Q: How can a small protein grip a site where exposed hydrophobic side chains sit among aspartates and open backbone groups? The target is a DUF4352 domain-containing protein from Catenulispora pinisilvae.

Target sequence: MTSSDTDSPAAPASTSSPTTNAPMYKLTDVVTEGGFKLKINSIQLPWNPPAGSQFTPAPTRAWLLMDFQVTNVGGQPSMFDTIGAFDLRDNTNASHLTSVVSGDTLPAAKKFEDQEVAPGATVGGEVVFDVPVNGAPFRLIYSGNMWHASQTPPVISLSK

Starting minibinder: MSKEVKKEVTLGEVTLEIVRNEETGTHELIVTKDGKEIIRVTDDENQISRDFKDYYDFVEKALR

Structure prediction before any mutation:
Amino acid sequence: MTSSDTDSPAAPASTSSPTTNAPMYKLTDVVTEGGFKLKINSIQLPWNPPAGSQFTPAPTRAWLLMDFQVTNVGGQPSMFDTIGAFDLRDNTNASHLTSVVSGDTLPAAKKFEDQEVAPGATVGGEVVFDVPVNGAPFRLIYSGNMWHASQTPPVISLSK
Amino acid sequence: MSKEVKKEVTLGEVTLEIVRNEETGTHELIVTKDGKEIIRVTDDENQISRDFKDYYDFVEKALR
Repeated sequence: MTSSDTDSPAAPASTSSPTTNAPMYKLTDVVTEGGFKLKINSIQLPWNPPAGSQFTPAPTRAWLLMDFQVTNVGGQPSMFDTIGAFDLRDNTNASHLTSVVSGDTLPAAKKFEDQEVAPGATVGGEVVFDVPVNGAPFRLIYSGNMWHASQTPPVISLSK
Repeated sequence: MSKEVKKEVTLGEVTLEIVRNEETGTHELIVTKDGKEIIRVTDDENQISRDFKDYYDFVEKALR
């Protein structure tokens, strides 16, 4: 295919959600909030679990895999839990937190486990969100440790 | 009274909400089913975070 159809990404104005006025960060930005510095290493959408998994995406759903790492930039040990840290919003502004059902299909070596993180330490892994198949563009509201987040946490556009 | 909702999520008919009361510094998990509050727990932030995850995971699994 030599046509430039891929050049008609009517997509993705960075502000596809009319309900947010929060500052937008790019997927490649390193974002600090709630005492944790986040780097998103990659996004896969759609992601499918390994063959033979007990659960797979329902027909109207797609799974979004996020590979990430976080560094505790505070002076004390601090808990990083993914359902507190991440709020993925679809194009209707509906909230999707990390899915334990989908996440349990990940290999144990890759799956992020919620954990206390020592000052200066970096931890990482993968999480999965179960989202509408037509929910793009997505944005991620990032809180870090939500008890230490600002009232208007940063938003990361996941548009490619 | 100043309350800050830190997180709110709905799974099916269940809504989970985490709140910080900024006047008292208390942390609460509130679980509502079909519009009716069924659980309200007050504890330190780490315990509330653990409870939130436990209830969230339980409800997600139950919807299967």

A: It has to cover the greasy patches while satisfying the polar groups beside them. Structures and binding changes here are computed, and no measurement confirms them. The binder's strands and helix surround target W147, while helix residues F52 and Y56 cover target I83 and L97. Each variant is compared with its parent, the best design so far.

Q: What does H27I/E60F do to the binder?

A: The predicted effect is negative. Strand position 27 still touches target W147. On the helix, phenylalanine lies against target D130 and gives up the hydrogen bonds from E60 to target S99 and the V100 backbone, a plausible cost.

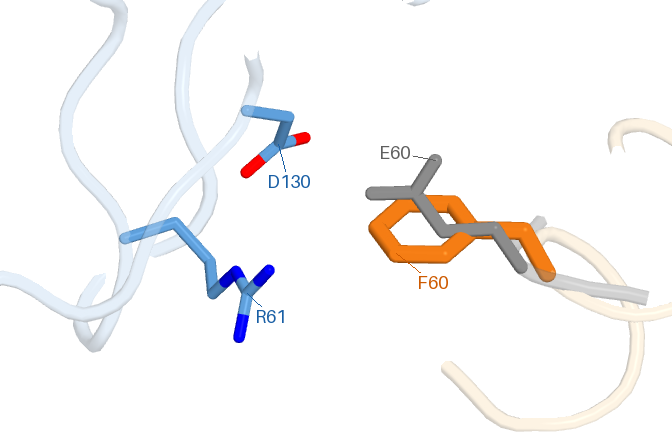
E60F near target R61 and D130, with the old side chain gray, the new one orange and target residues blue. Each close-up shows one of several predicted models, with close polar atoms joined by dashes; the text goes by what most predictions agree on, which may be fewer bonds.

Q: And F52Y/D57R, both on the helix?

A: It ranks worse. Tyrosine keeps target I83 but loses L97, perhaps because its hydroxyl suits that hydrophobic patch poorly. Position 57 still meets target V100, though binder K61 no longer does.

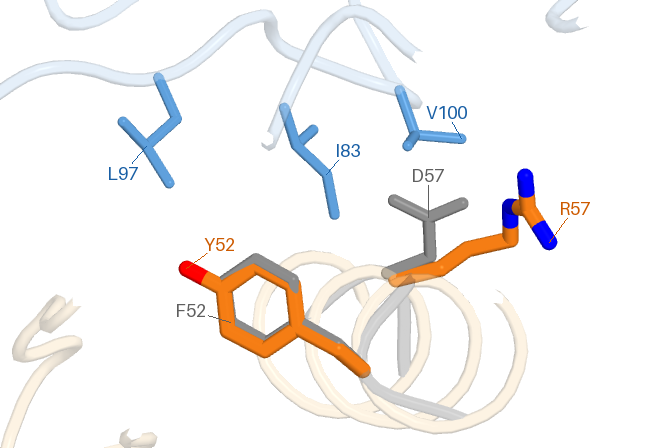
F52Y/D57R with target I83, L97 and V100.

Q: How does E45D/E60R fare?

A: A much weaker binder is expected, and no reliable pose emerges. Shortening E45, which rests against target W147, or reversing the charge of the hydrogen-bonding E60 could be responsible.

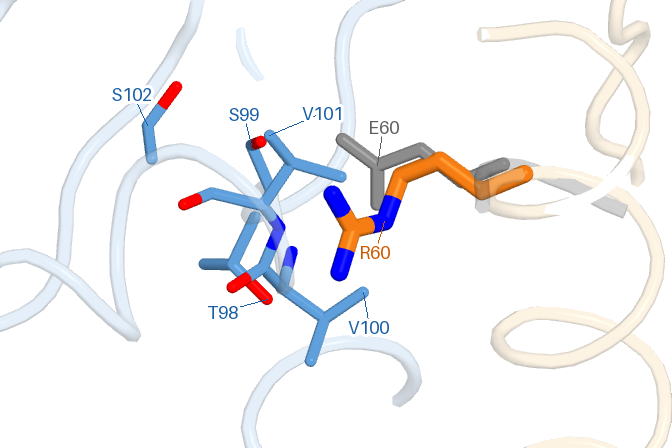
E60R overlaid on the parent's pose, beside target S99, V100 and V101.

Q: What about K7R/N46Q?

A: Predicted binding is essentially unchanged. In the first strand, arginine retains the hydrogen bonds to the backbone of target I83 and G84, adds a salt bridge to D87 and loses M146. Helix position 46 drifts from its marginal contact with target M79. The parent stays.

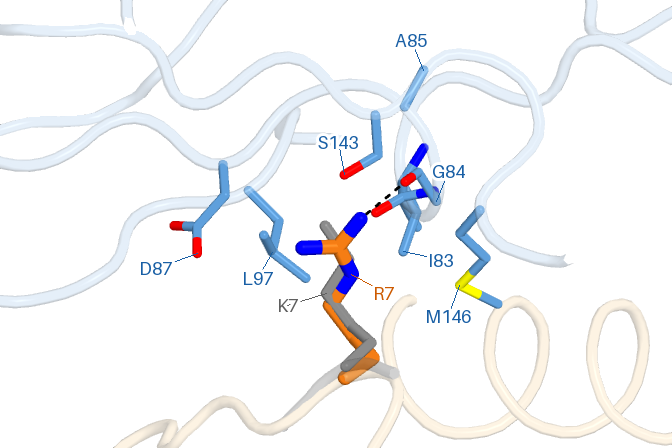
K7R with target I83, G84, D87 and M146.

Q: What comes of T32Y/R64Q?

A: The pair is computed to be favorable and becomes the parent. Strand position 32 has no lasting target contact in either form. The terminal glutamine keeps target V101 but loses F55 and the salt bridge to D130, so the contacts do not explain the gain.

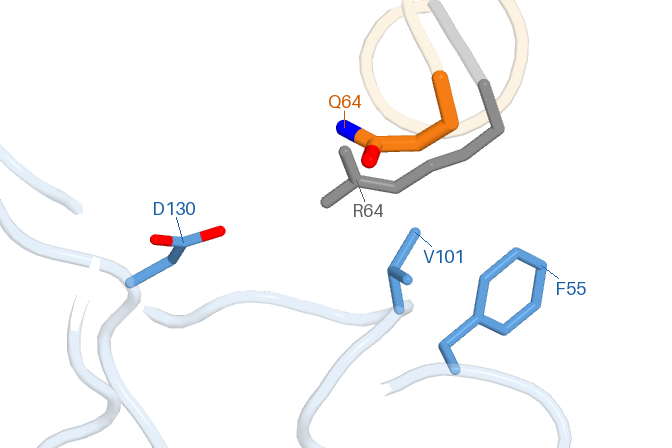
R64Q with target F55, V101 and D130.

Q: Next is K53L/E60M.

A: This is predicted to diminish binding sharply, leaving no dependable pose. Binder K53 starts beside target I83 and D114. Both new side chains are hydrophobic, and methionine cannot reproduce glutamate's hydrogen bonds, which may matter.

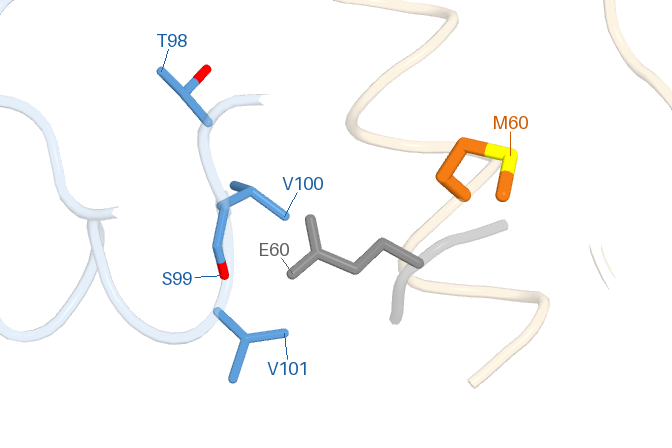
E60M overlaid on the parent's pose, beside target S99, V100 and V101.

Q: What happens with K6R/Y56M?

A: It ranks far worse. Strand residue R6 preserves the hydrogen bond to the backbone of target M146, but M56 reaches only L97, losing I83. Removing the ring may leave that patch poorly covered. Binder E45 also loses its backbone hydrogen bond to target W147.

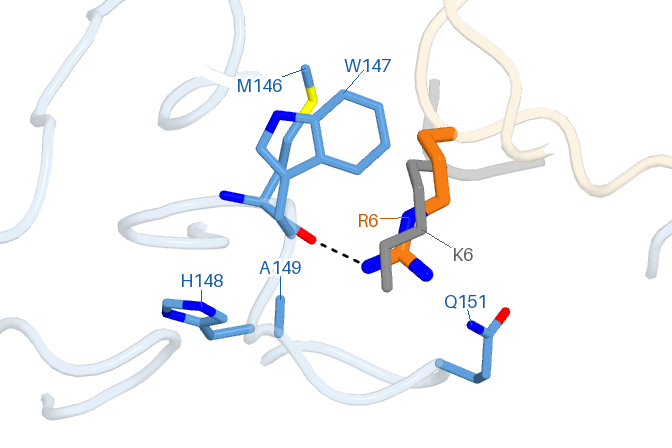
K6R with target M146, W147 and H148.

Q: And S49R/E60H?

A: The result is computed to be unfavorable. Helix residue 49 trades its hydrogen bond to target W147 for contact with D81, and H60 leaves target S99 and V100 for D130. Binder K6 and E45 lose hydrogen bonds too, suggesting a loosened grip at both ends.

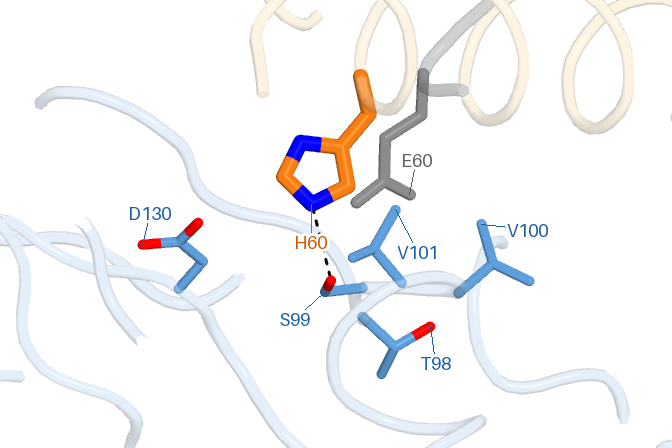
E60H with target S99, V100 and D130.

Q: What does E45W/D57W give?

A: The predicted effect is strongly negative, with no trustworthy pose. In this parent, E45 hydrogen-bonds to target W147 and H148, and D57 touches V100. Tryptophan may be too bulky at either position.

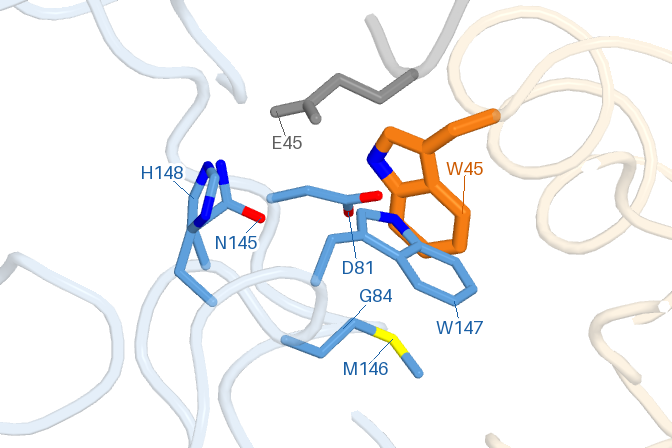
E45W with target M146, W147 and H148.

Q: How about E45R/E60L?

A: Binding is again expected to be far weaker, and the pose is uncertain. Both glutamates lose their hydrogen-bonding carboxylates, so the blame cannot be divided.

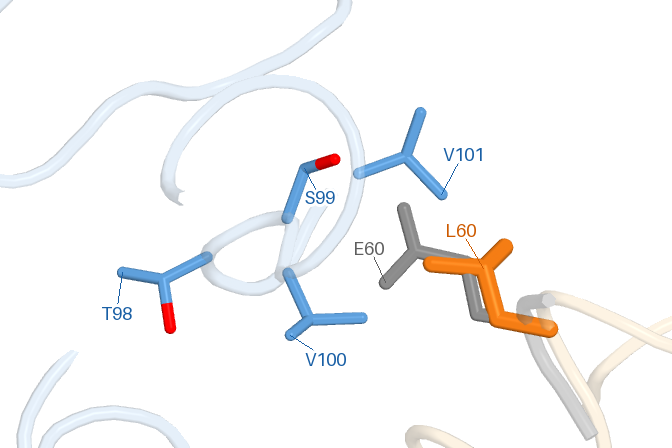
E60L overlaid on the parent's pose, beside target S99, V100 and V101.

Q: Where does E22Y/S49T land?

A: It is predicted to boost binding and takes over as parent. Threonine keeps the hydrogen bond to target W147 and adds contact with D81 and M146, plausibly through its extra methyl group. Binder R20 also reaches W147. Loop position 22 stays off the interface, though a contribution from it cannot be excluded.

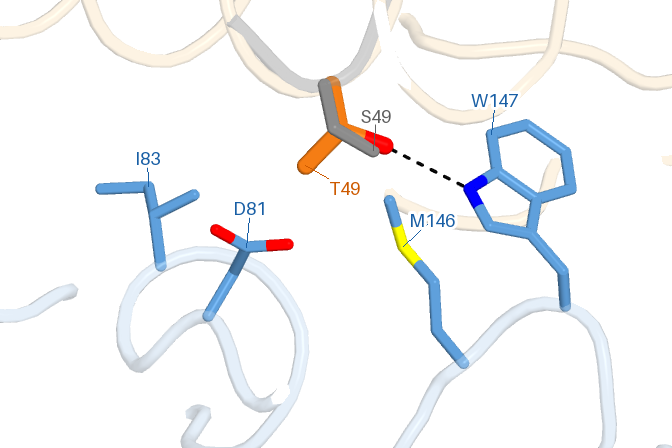
S49T with target D81, M146 and W147.

Q: What of E8K/E60L?

A: This one ranks worse. Strand position 8 only grazes target S95 either way. Leucine keeps contact with target S99 and V101 but forfeits the hydrogen bonds, which seem to be worth more than relief from the nearby negative charge of target D130.

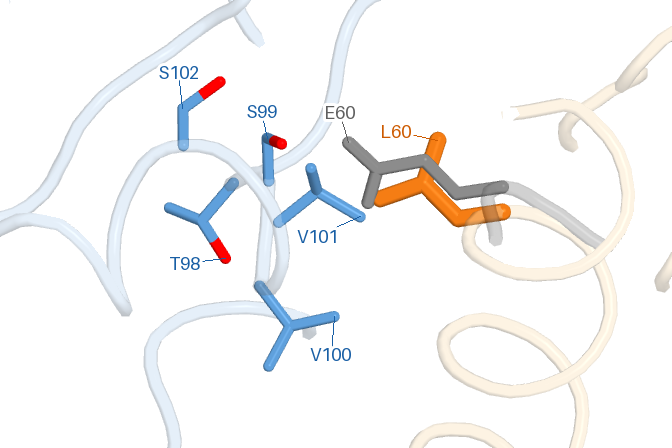
E60L with target S99, V100 and V101.

Q: And E37L/Y56F?

A: The predicted effect is neutral, so the parent remains. Strand position 37 makes no lasting target contact. F56 still covers target I83 and L97 without the hydrogen bond to the L97 backbone, suggesting that the ring matters more than the hydroxyl.

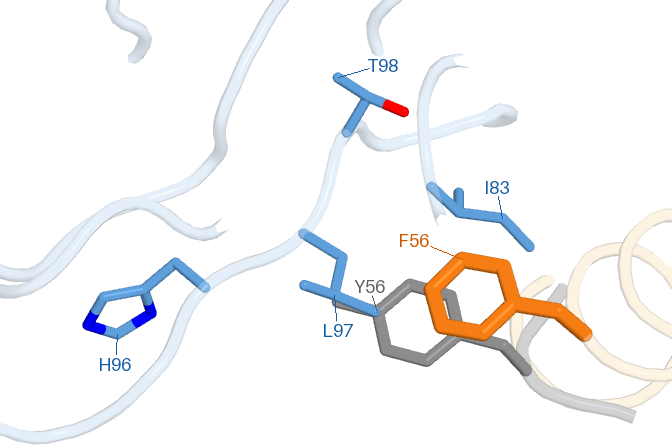
Y56F with target I83 and L97.

Q: What about K3Y/V5F, in the first strand?

A: It is computed to be highly unfavorable, although neither position holds the target before or after. Nearby, binder K7 loses target L97 and shifts its hydrogen bond from G84 to I83. The rings might disturb the strand, but the contacts offer no clear explanation.

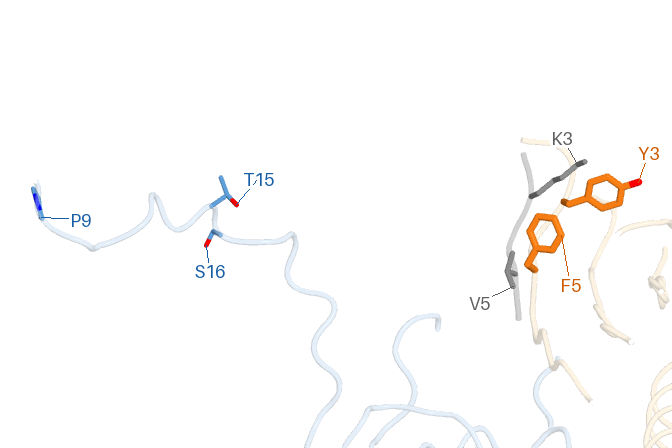
K3Y/V5F with target P9, T15 and S16.

Q: How does E45D/E60K do?

A: It ranks much worse, and the pose moves. D45 still touches target W147 but loses the backbone hydrogen bond. K60 abandons the S99 to V101 stretch of the target and sits near target R61, where like charges probably repel.

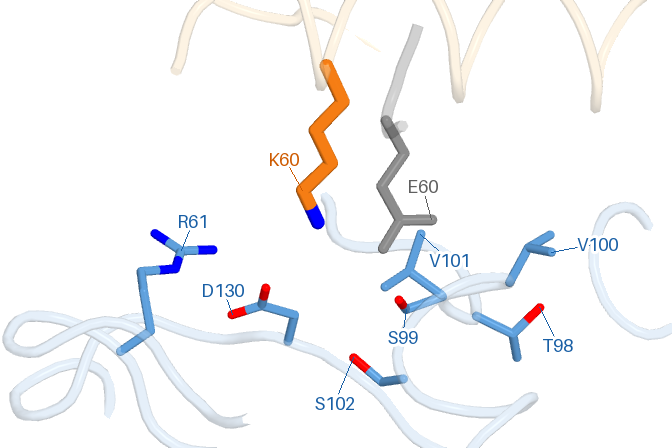
E60K with target R61, S99, V100 and D130.

Q: And E45L/D57L?

A: Predicted binding holds about level, and the parent is kept. The leucines maintain contact with target W147 and V100, though the backbone hydrogen bond from position 45 disappears. The pose shifts, and new salt bridges from binder K53 to target D81 and D114 may compensate.

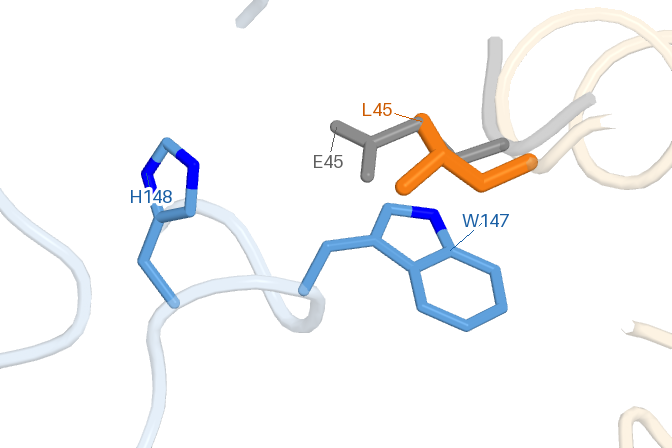
E45L with target W147 and H148.

Q: Which design comes out best overall?

A: The one carrying E22Y/T32Y/S49T/R64Q. It ranks far better than the start, with a confidently predicted interface.

Final sequence: MSKEVKKEVTLGEVTLEIVRNYETGTHELIVYKDGKEIIRVTDDENQITRDFKDYYDFVEKALQ

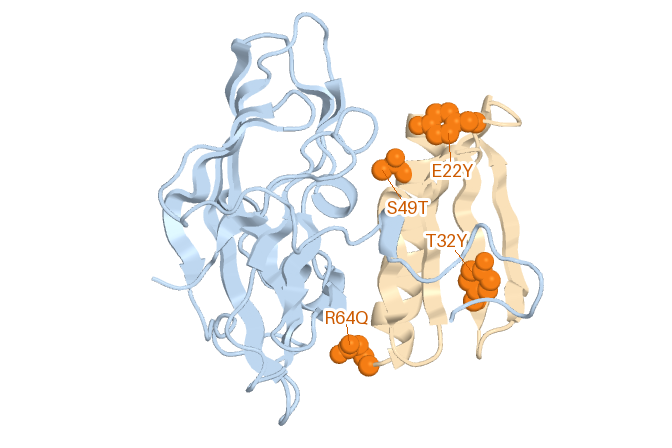
The final complex, with the target pale blue, the binder pale orange and side chains that differ from the start as orange spheres.

Q: What does this target want from a binder?

A: The predictions favor enclosing target W147 with binder K6, I18, R20, H27, E45, I48 and T49, while K6 and K7 hydrogen-bond to the target backbone. Position 49 appears to suit a small hydroxyl side chain, especially threonine. Over target I83 and L97, they favor phenylalanine at 52 and either tyrosine or phenylalanine at 56. Position 60 does best as glutamate, hydrogen-bonded to target S99 and the V100 backbone, as every variant replacing it ranks worse. Position 45 works as glutamate and seems to tolerate leucine.

Since replacements come in pairs, individual effects remain inferences. With that caveat, the predictions argue against losing E60 or the ring at 56, against aspartate, arginine or tryptophan at 45, against long or bulky side chains at 49 and 57, and against placing aromatics together at 3 and 5.